What makes a better minibinder for a DUF4440 domain-containing protein

The target was a DUF4440 domain-containing protein from Panagrolaimus.

Target sequence: MTFSKEEAEKVKKHFHDETMKYFMAKDVKGLTSLYHPDAVLIHQGKWCAYGTDEISKKNEEIVNMTWDFDIKEVSTEATGDGKFVVHKSEFTGKQDPSKKGWFAQIYMKGEDGKYLIVHDIFSM

Starting binder: ELSFEEIEELAKNAKDPIDFIAVLYALLRDDKEYRKEVYKILSKEDLDEDDEKELYKIAKKILKKKGSKISEEALEYALDQLFKFIN

The predicted pose of the binder on its target:
Amino acid sequence: MTFSKEEAEKVKKHFHDETMKYFMAKDVKGLTSLYHPDAVLIHQGKWCAYGTDEISKKNEEIVNMTWDFDIKEVSTEATGDGKFVVHKSEFTGKQDPSKKGWFAQIYMKGEDGKYLIVHDIFSM
Amino acid sequence: ELSFEEIEELAKNAKDPIDFIAVLYALLRDDKEYRKEVYKILSKEDLDEDDEKELYKIAKKILKKKGSKISEEALEYALDQLFKFIN
């Protein structure tokens, strides 16, 4: 009865789809709603945002970035009970290969059964 | 949202590398006194062995503060897995 790889991939796909939806709509509130109130968002080497107020301010900047990237999954795994799902991907600009990086996210299952991002780090 | 008791339960049941990453994340995120110092290190562009040793020292301080039974060996392993994950 272990939380499966397929189930972990569904959780990751949910966050991918929601992130793309909110990003394309430039929906800062939507993007921020994906984060746990005590989450951390890290731009490696640049800044760190703690909690949804600081994360929202960073998302105002992030939604205005040009996102035309190929994304390659590196890994998506879960704890056996499904409490945490950990995901890492790499990305490369479709028109500019020098725009490349990676991101890693941890999703935590709440008491209501919904996942939220609790840790989000990217390098670019 | 996770109590320290829940963090220790996760540690007791940890089997795979991902379990240890989850335990370490929960431990390091929970403590407001050390959180800023932790994320100052984790936000560095190039993390190295000295950074891992510093995070280890911080994690030990948190465990001591909480009176934790989580072993030093489990903590070292968890840090190694976290560094592989974010590098």
């Amino acid at each position: 009865m272990t939380f499966s790889k397929e189930e972990a991939e569904k959780v990751k796909k949910h966050f991918h789809d929601e992130t793309m939806k909110y990003f394309m709509a430039k929906d800062v509130k939507g993007l921020t709603s994906l984060y746990h109130p005590d989450a951390v968002l890290i731009h490696q080497g640049k800044w760190c945002a703690y909690g949804t107020d600081e994360i929202s301010k960073k998302n105002e900047e992030i939604v205005n970035m040009t996102w035309d990237f190929d994304i390659k999954e590196v890994s998506t795994e879960a704890t056996g009970d499904g409490k945490f799902v950990v995901h890492k991907s790499e990305f490369t600009g479709k028109q500019d290969p020098s725009k490349k990086g990676w991101f890693a996210q941890i999703y935590m299952k709440g008491e209501d059964g919904k996942y939220l991002i609790v840790h989000d780090i990217f390098s670019m | 949202e996770l109590s320290f008791e829940e963090i220790e339960e996760l540690a007791k049941n940890a089997k795979d590398p991902i379990d240890f990453i989850a335990v370490l994340y929960a431990l390091l995120r929970d403590d407001k006194e050390y959180r800023k110092e932790v994320y100052k290190i984790l936000s560095k562009e190039d993390l190295d062995e000295d950074d891992e040793k510093e995070l280890y020292k911080i994690a030990k301080k948190i465990l001591k503060k909480k009176g934790s039974k989580i072993s030093e060996e489990a903590l070292e392993y968890a840090l190694d897995q976290l560094f592989k994950f974010i590098n």

All structures and binding effects here were computed rather than measured, and may be mistaken.

Round 1. K40R changed a lysine in the binder's helix 3 that only grazed target Tyr50. The variant was predicted to bind more weakly than the starting design. It could not be placed reliably on the target, so why a substitution that kept the charge hurt remained unclear.

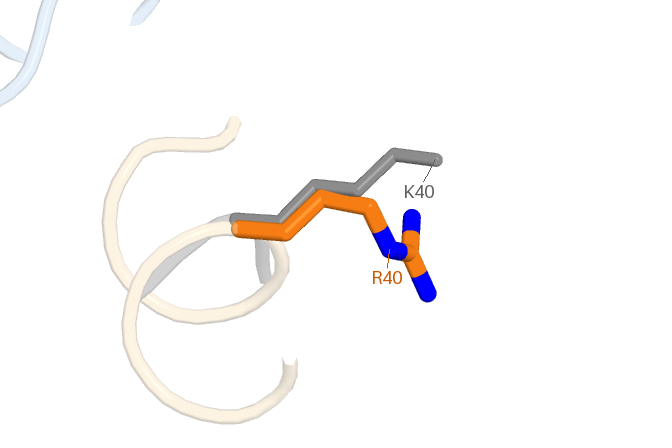
K40R, with no target residue near enough to draw; close-ups show the old side chain in gray, the new in orange and target residues in blue. Throughout, dashed lines are the polar contacts of just the one model drawn; the discussion ignores those that don't recur across predictions.

Round 2. Y39H replaced a helix 3 tyrosine lying against target Val40, Ile42, Cys48, Tyr50 and His119, while I86K replaced a helix 5 isoleucine that brushed target Gln44, Lys88, Trp102 and Ile121. Predicted binding weakened, and no dependable pose emerged. Either a smaller, more polar ring or a charge beside hydrophobic residues could have been responsible.

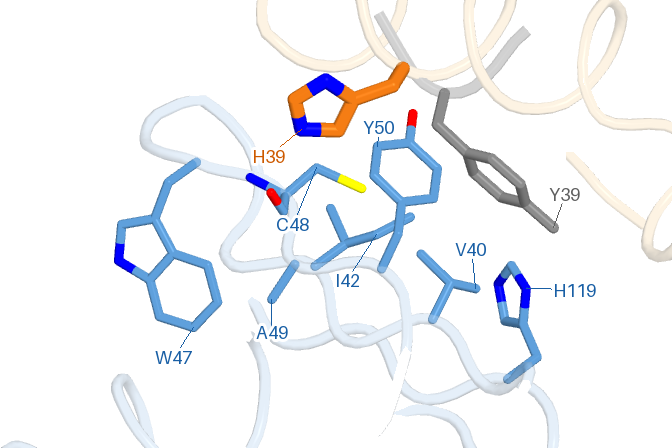
Y39H laid onto the earlier pose, with target Val40, Ile42, Cys48, Tyr50 and His119.

Round 3. R29L replaced a helix 2 arginine hydrogen-bonded to the backbone of target Asp38, and K40M changed the lysine near target Tyr50. Predicted binding stayed about the same, and the starting design remained the running best. Leu29 rested on target Val118, Met40 made no lasting contact, and binder Tyr25 moved its hydrogen bond from target Val118 to His119. Gains and losses may have balanced.

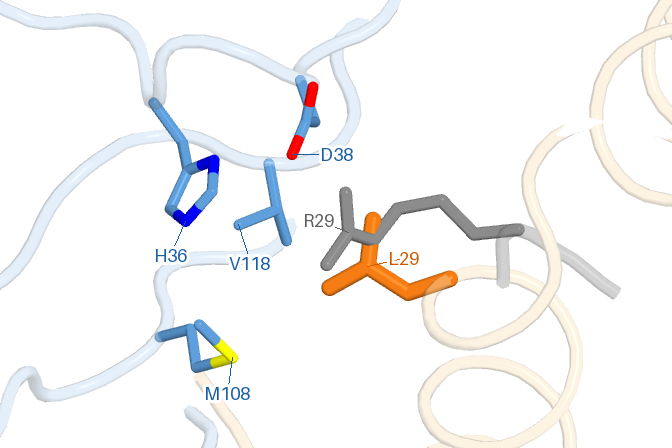
R29L with target His36, Asp38, Met108 and Val118.

Round 4. I18L altered a helix 2 residue touching target Glu77, Ala78 and Val86, and K40Q removed the charge near target Tyr50. The pair was predicted to bind more weakly. With the pose uncertain, neither substitution could be singled out.

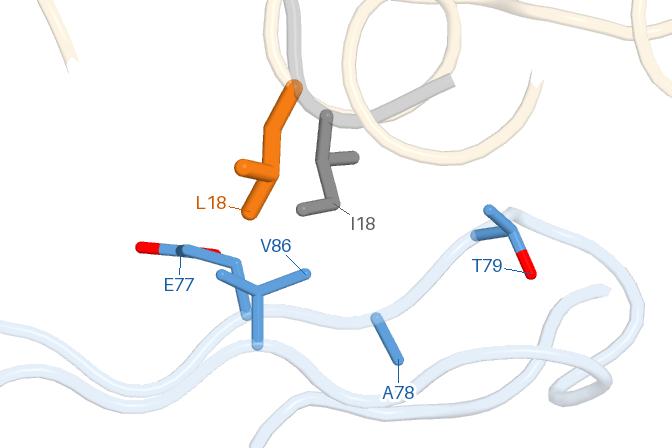
I18L with target Glu77, Ala78, Thr79 and Val86.

Round 5. I18V shortened that same isoleucine, and R29L again removed the arginine bonded to target Asp38. This design was predicted to bind much more tightly and became the running best, carrying both forward. Val18 kept the old contacts and added target Thr79, while Leu29 met target His119. Binder Ile21 reached target Val86, and the backbone of binder Ile86 bonded to target Gln44. A smaller side chain may have let helix 2 settle closer, although valine was never tested alone.

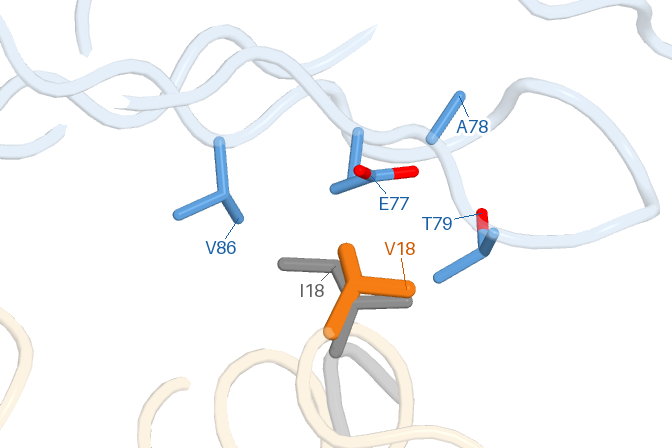
I18V with target Glu77, Ala78, Thr79 and Val86.

Round 6. K44E reversed the charge of a binder loop residue whose backbone hydrogen-bonded to target Gln44. Predicted binding was essentially unchanged, and the substitution was not kept. Glu44 only skimmed target Gln44 and Gly45, suggesting that neither the positive charge nor that bond was essential.

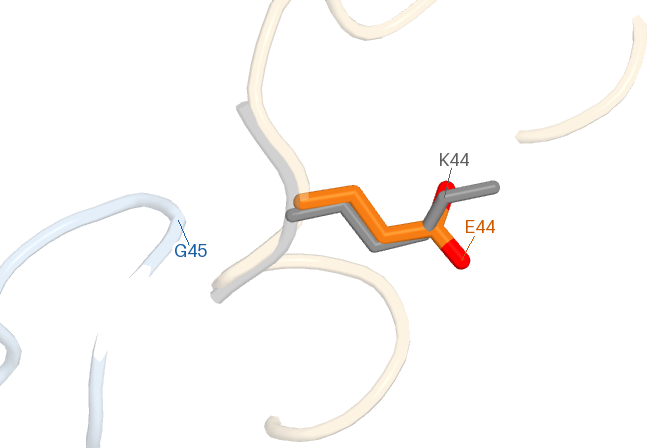
K44E beside target Gly45.

Round 7. E45P changed a loop glutamate in faint contact with target Gln44 and Gly45. F85D replaced a helix 5 phenylalanine that lay on target Val86, His87, Lys88 and Ala104. Much weaker binding was predicted, with no trustworthy pose. Burying aspartate in place of an aromatic ring would be costly, but proline could also have distorted the loop.

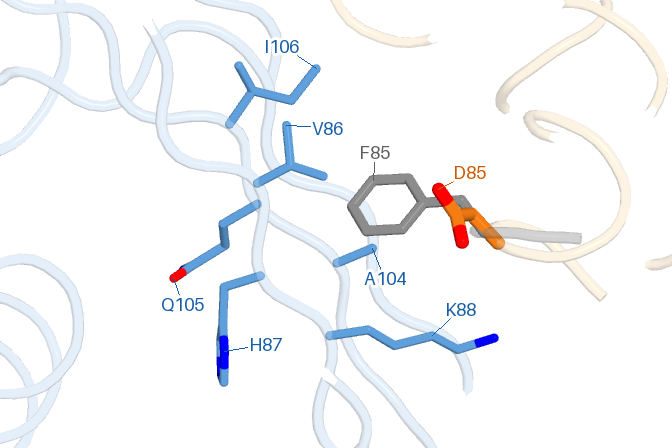
F85D laid onto the earlier pose, with target Val86, His87, Lys88, Ala104 and Ile106.

Round 8. N87Q lengthened the binder's last residue, whose backbone hydrogen-bonded to target Lys88. The variant was predicted to bind far more tightly and became the running best. Gln87 made the same bond, so the contacts did not explain the gain.

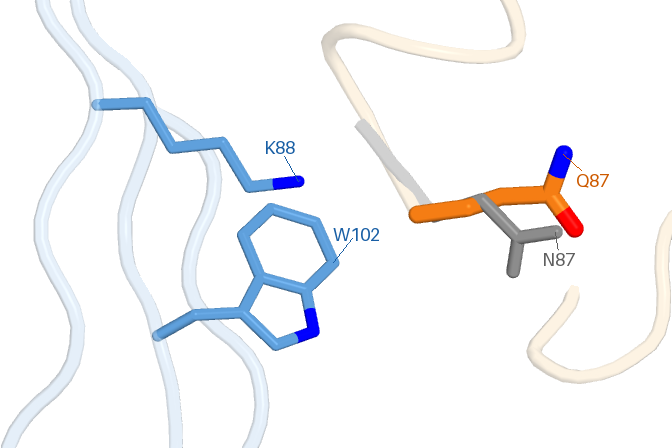
N87Q with target Lys88 and Trp102.

Round 9. K44R in the loop and I86V in helix 5 changed two residues whose backbones bonded to target Gln44; Ile86 also touched target Ile121. Tighter binding was predicted, and both entered the running best. Their contacts persisted, while binder Lys32 gained contact with target Asp38, binder Arg35 with target Val40, and the binder Leu42 backbone with target Gln44. The binder may have seated better overall, though neither substitution could be credited separately.

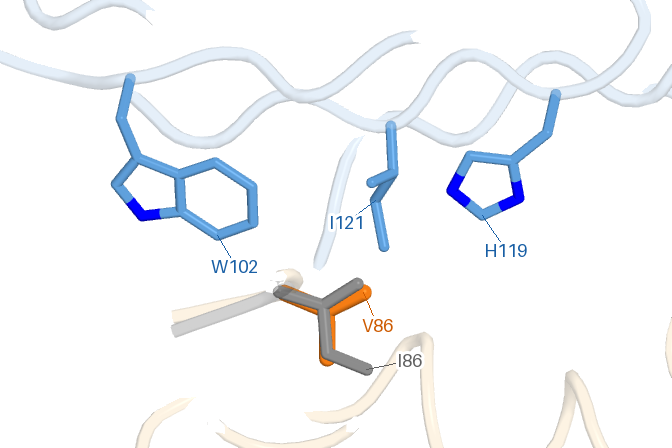
I86V with target Trp102, His119 and Ile121.

Round 10. S43G replaced a helix 3 serine joined backbone to backbone with target Gly45, and L82F enlarged a helix 5 leucine without steady target contact. Predicted binding was much weaker. Gly43 kept the bond and Phe82 found no partner, but binder Lys32 and Arg35 lost their packing on target Asp38 and Val40. Added flexibility or bulk may have shifted the helices.

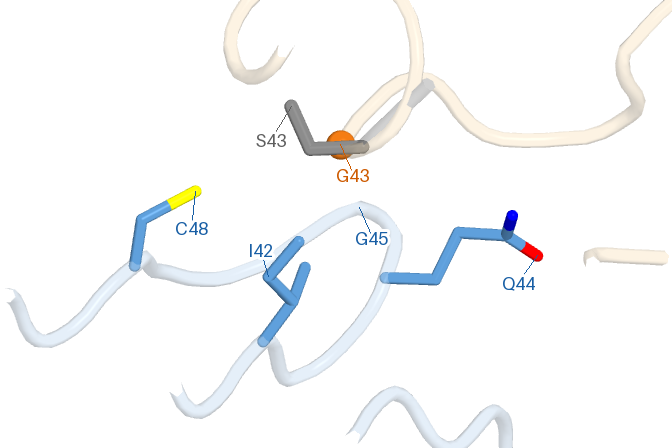
S43G with target Ile42, Gln44, Gly45 and Cys48.

Round 11. E45L replaced the loop glutamate, which now rested on target Gly45. The design was predicted to bind much more weakly. Leu45 touched both target Gln44 and Gly45, but binder Lys32 lost its salt bridge to target Asp38, and binder Ile21 left target Val86. This polar turn probably offered leucine little hydrophobic surface to compensate.

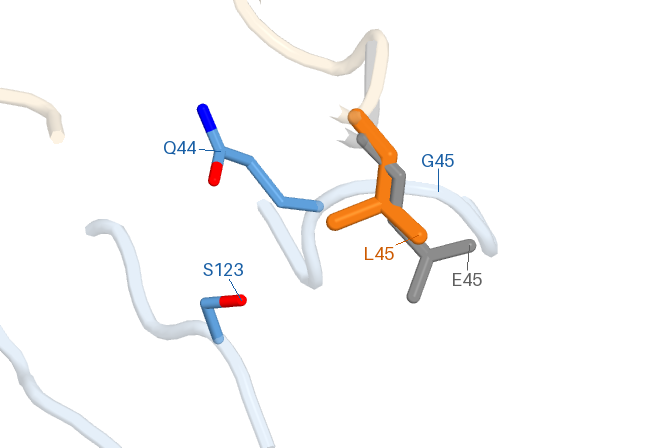
E45L with target Gln44, Gly45 and Ser123.

Round 12. L82F alone changed the helix 5 leucine that lacked a steady target partner. Again, far weaker binding was predicted. Phe82 grazed target His119, binder Tyr39 lost its hydrogen bond to that histidine, and the Lys32 and Arg35 packing seen to vanish in round 10 was lost again. The ring probably crowded its surroundings, and could by itself have accounted for that earlier result.

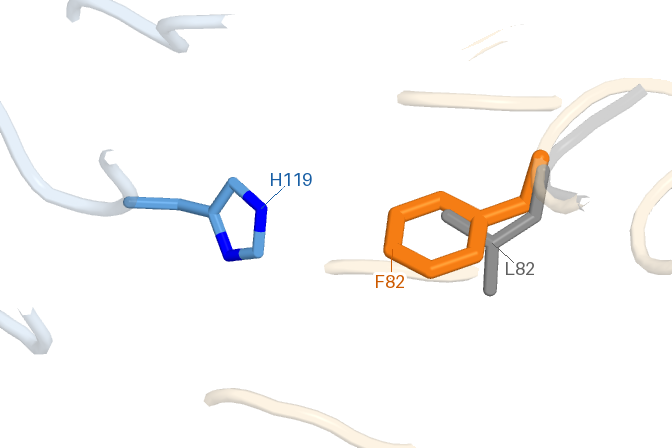
L82F beside target His119.

Round 13. K32D reversed the charge of a loop lysine that formed a salt bridge with target Asp38. Predicted binding became much weaker. Asp32 made no stable contact, and binder Tyr25 and Arg35 lost their packing on target His119 and Val40. Attraction had most likely given way to repulsion between two carboxylates.

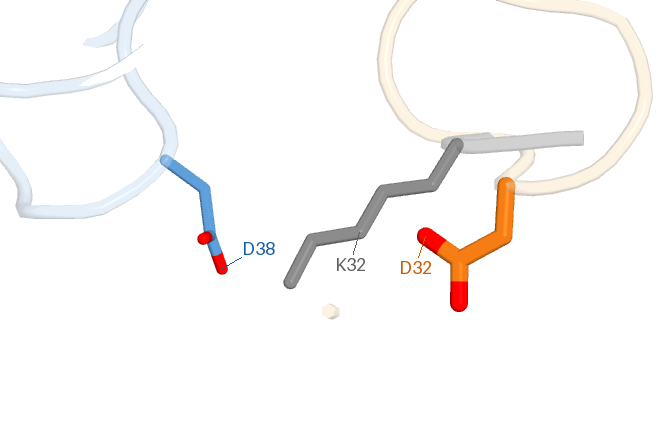
K32D beside target Asp38.

Round 14. F85M replaced the helix 5 ring then covering target Val86, Lys88, Ala104, Gln105 and Ile106. The variant was predicted to bind more weakly. Met85 kept the backbone bond to target Lys88 but no longer packed against Lys88 or Gln105. A flexible chain apparently covered this patch less well than a flat ring.

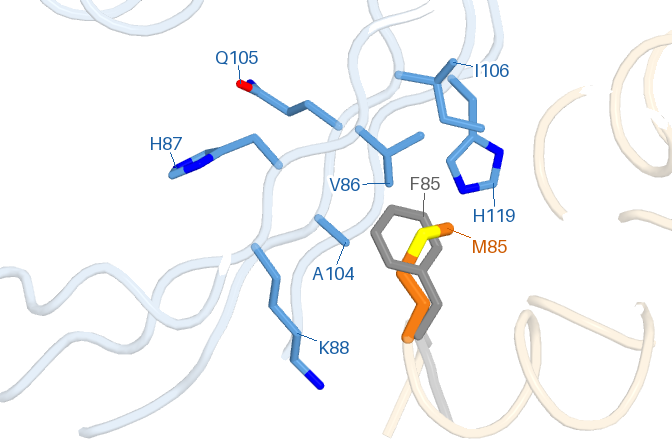
F85M with target Val86, Lys88, Ala104, Gln105 and Ile106.

Round 15. L27I altered a helix 2 residue with no lasting target contact, and E45L again replaced the glutamate on target Gly45. Together they were predicted to bind much more weakly. Ile27 stayed off the target, Leu45 touched target Gln44 and Gly45, and binder Arg35 left target Val40. Since E45L had fared poorly alone, the effect of L27I remained unknown.

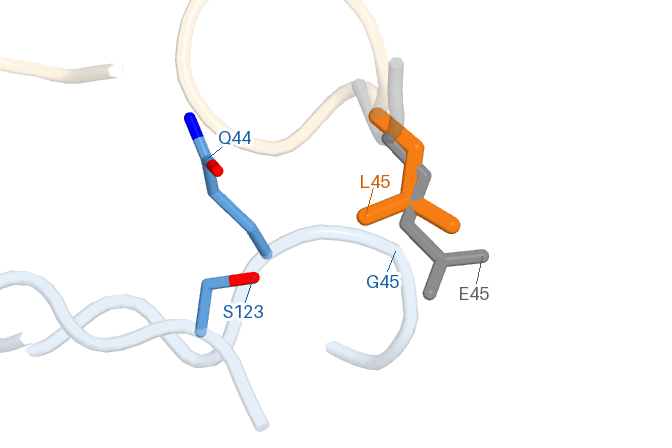
E45L with target Gln44, Gly45 and Ser123.

Round 16. K36D replaced a helix 3 lysine lying against target Tyr50. Much weaker binding was predicted. Asp36 lost that contact, and binder Lys32 and Arg35 lost contacts with target Asp38 and Val40. Lysine's long carbon chain can rest on an aromatic ring, whereas aspartate was probably too short and added unwelcome negative charge.

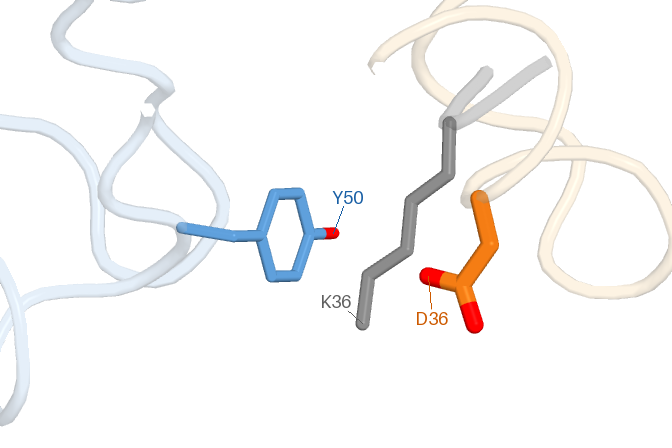
K36D beside target Tyr50.

Round 17. L42H changed a helix 3 residue whose backbone bonded to target Gln44, and Q87W changed the terminal residue bonded to target Lys88. Predicted binding was far weaker, and the binder's placement was uncertain. Either new ring might have disrupted these backbone contacts.

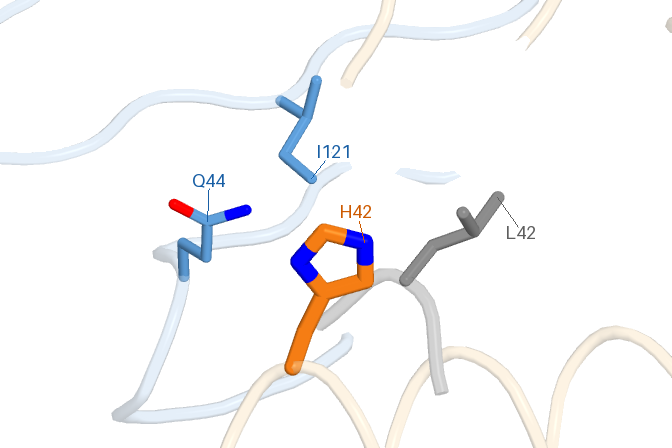
L42H laid onto the earlier pose, with target Gln44 and Ile121.

Round 18. D19S replaced a helix 2 aspartate at the fringe of target Thr79 and Gly80, and K84L replaced a helix 5 lysine whose backbone bonded to target Lys88. The pair was predicted to bind much more weakly. Ser19 brushed target Thr79 and Leu84 kept the bond, yet binder Lys32 lost its salt bridge and Arg35 left target Val40. The local contacts did not explain those distant losses.

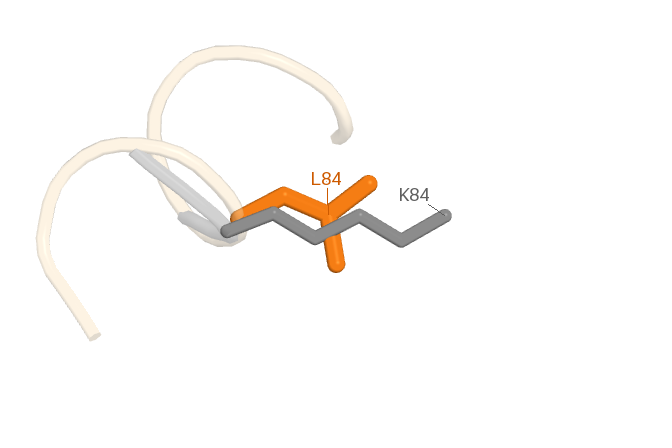
K84L, with no target residue near enough to draw.

The best design overall came from round 9 and carried I18V, R29L, K44R, I86V and N87Q. It had a confidently modelled interface and was predicted to bind far more tightly than the starting design.

Final binder: ELSFEEIEELAKNAKDPVDFIAVLYALLLDDKEYRKEVYKILSREDLDEDDEKELYKIAKKILKKKGSKISEEALEYALDQLFKFVQ

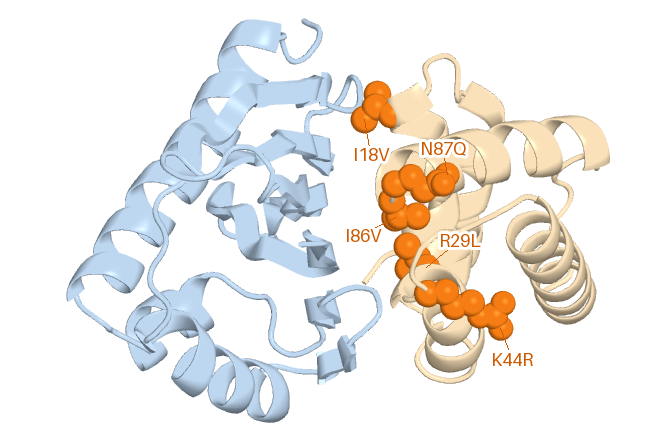
The final complex, with the target pale blue, the binder pale orange and side chains that differ from the start as orange spheres.

For this target, the predictions favored aromatic side chains on its strands: binder Tyr25 on target Phe84, Ile106, Val118 and His119; binder Tyr39 on target Val40, Ile42, Tyr50 and His119; and binder Phe85 on target Val86, Ala104 and Ile106. Only the last was tested alone. Compact valines at binder positions 18 and 86 accompanied improvements, each alongside another substitution.

Around this core, the predictions favored binder Lys32 opposite target Asp38, and long side chains at binder positions 35 and 36 against target Val40 and Tyr50. Backbone hydrogen bonds tied binder residues 42 to 44 and 84 to 87 to target Gln44, Gly45 and Lys88. Glutamine was preferred to asparagine at binder position 87, while position 44 appeared to tolerate either charge.

The binder substitutions to avoid, by these predictions, were aspartate at 32 or 36, leucine at 45, phenylalanine at 82, methionine at 85 and arginine at 40. An added local contact was no sure gain when contacts elsewhere were lost.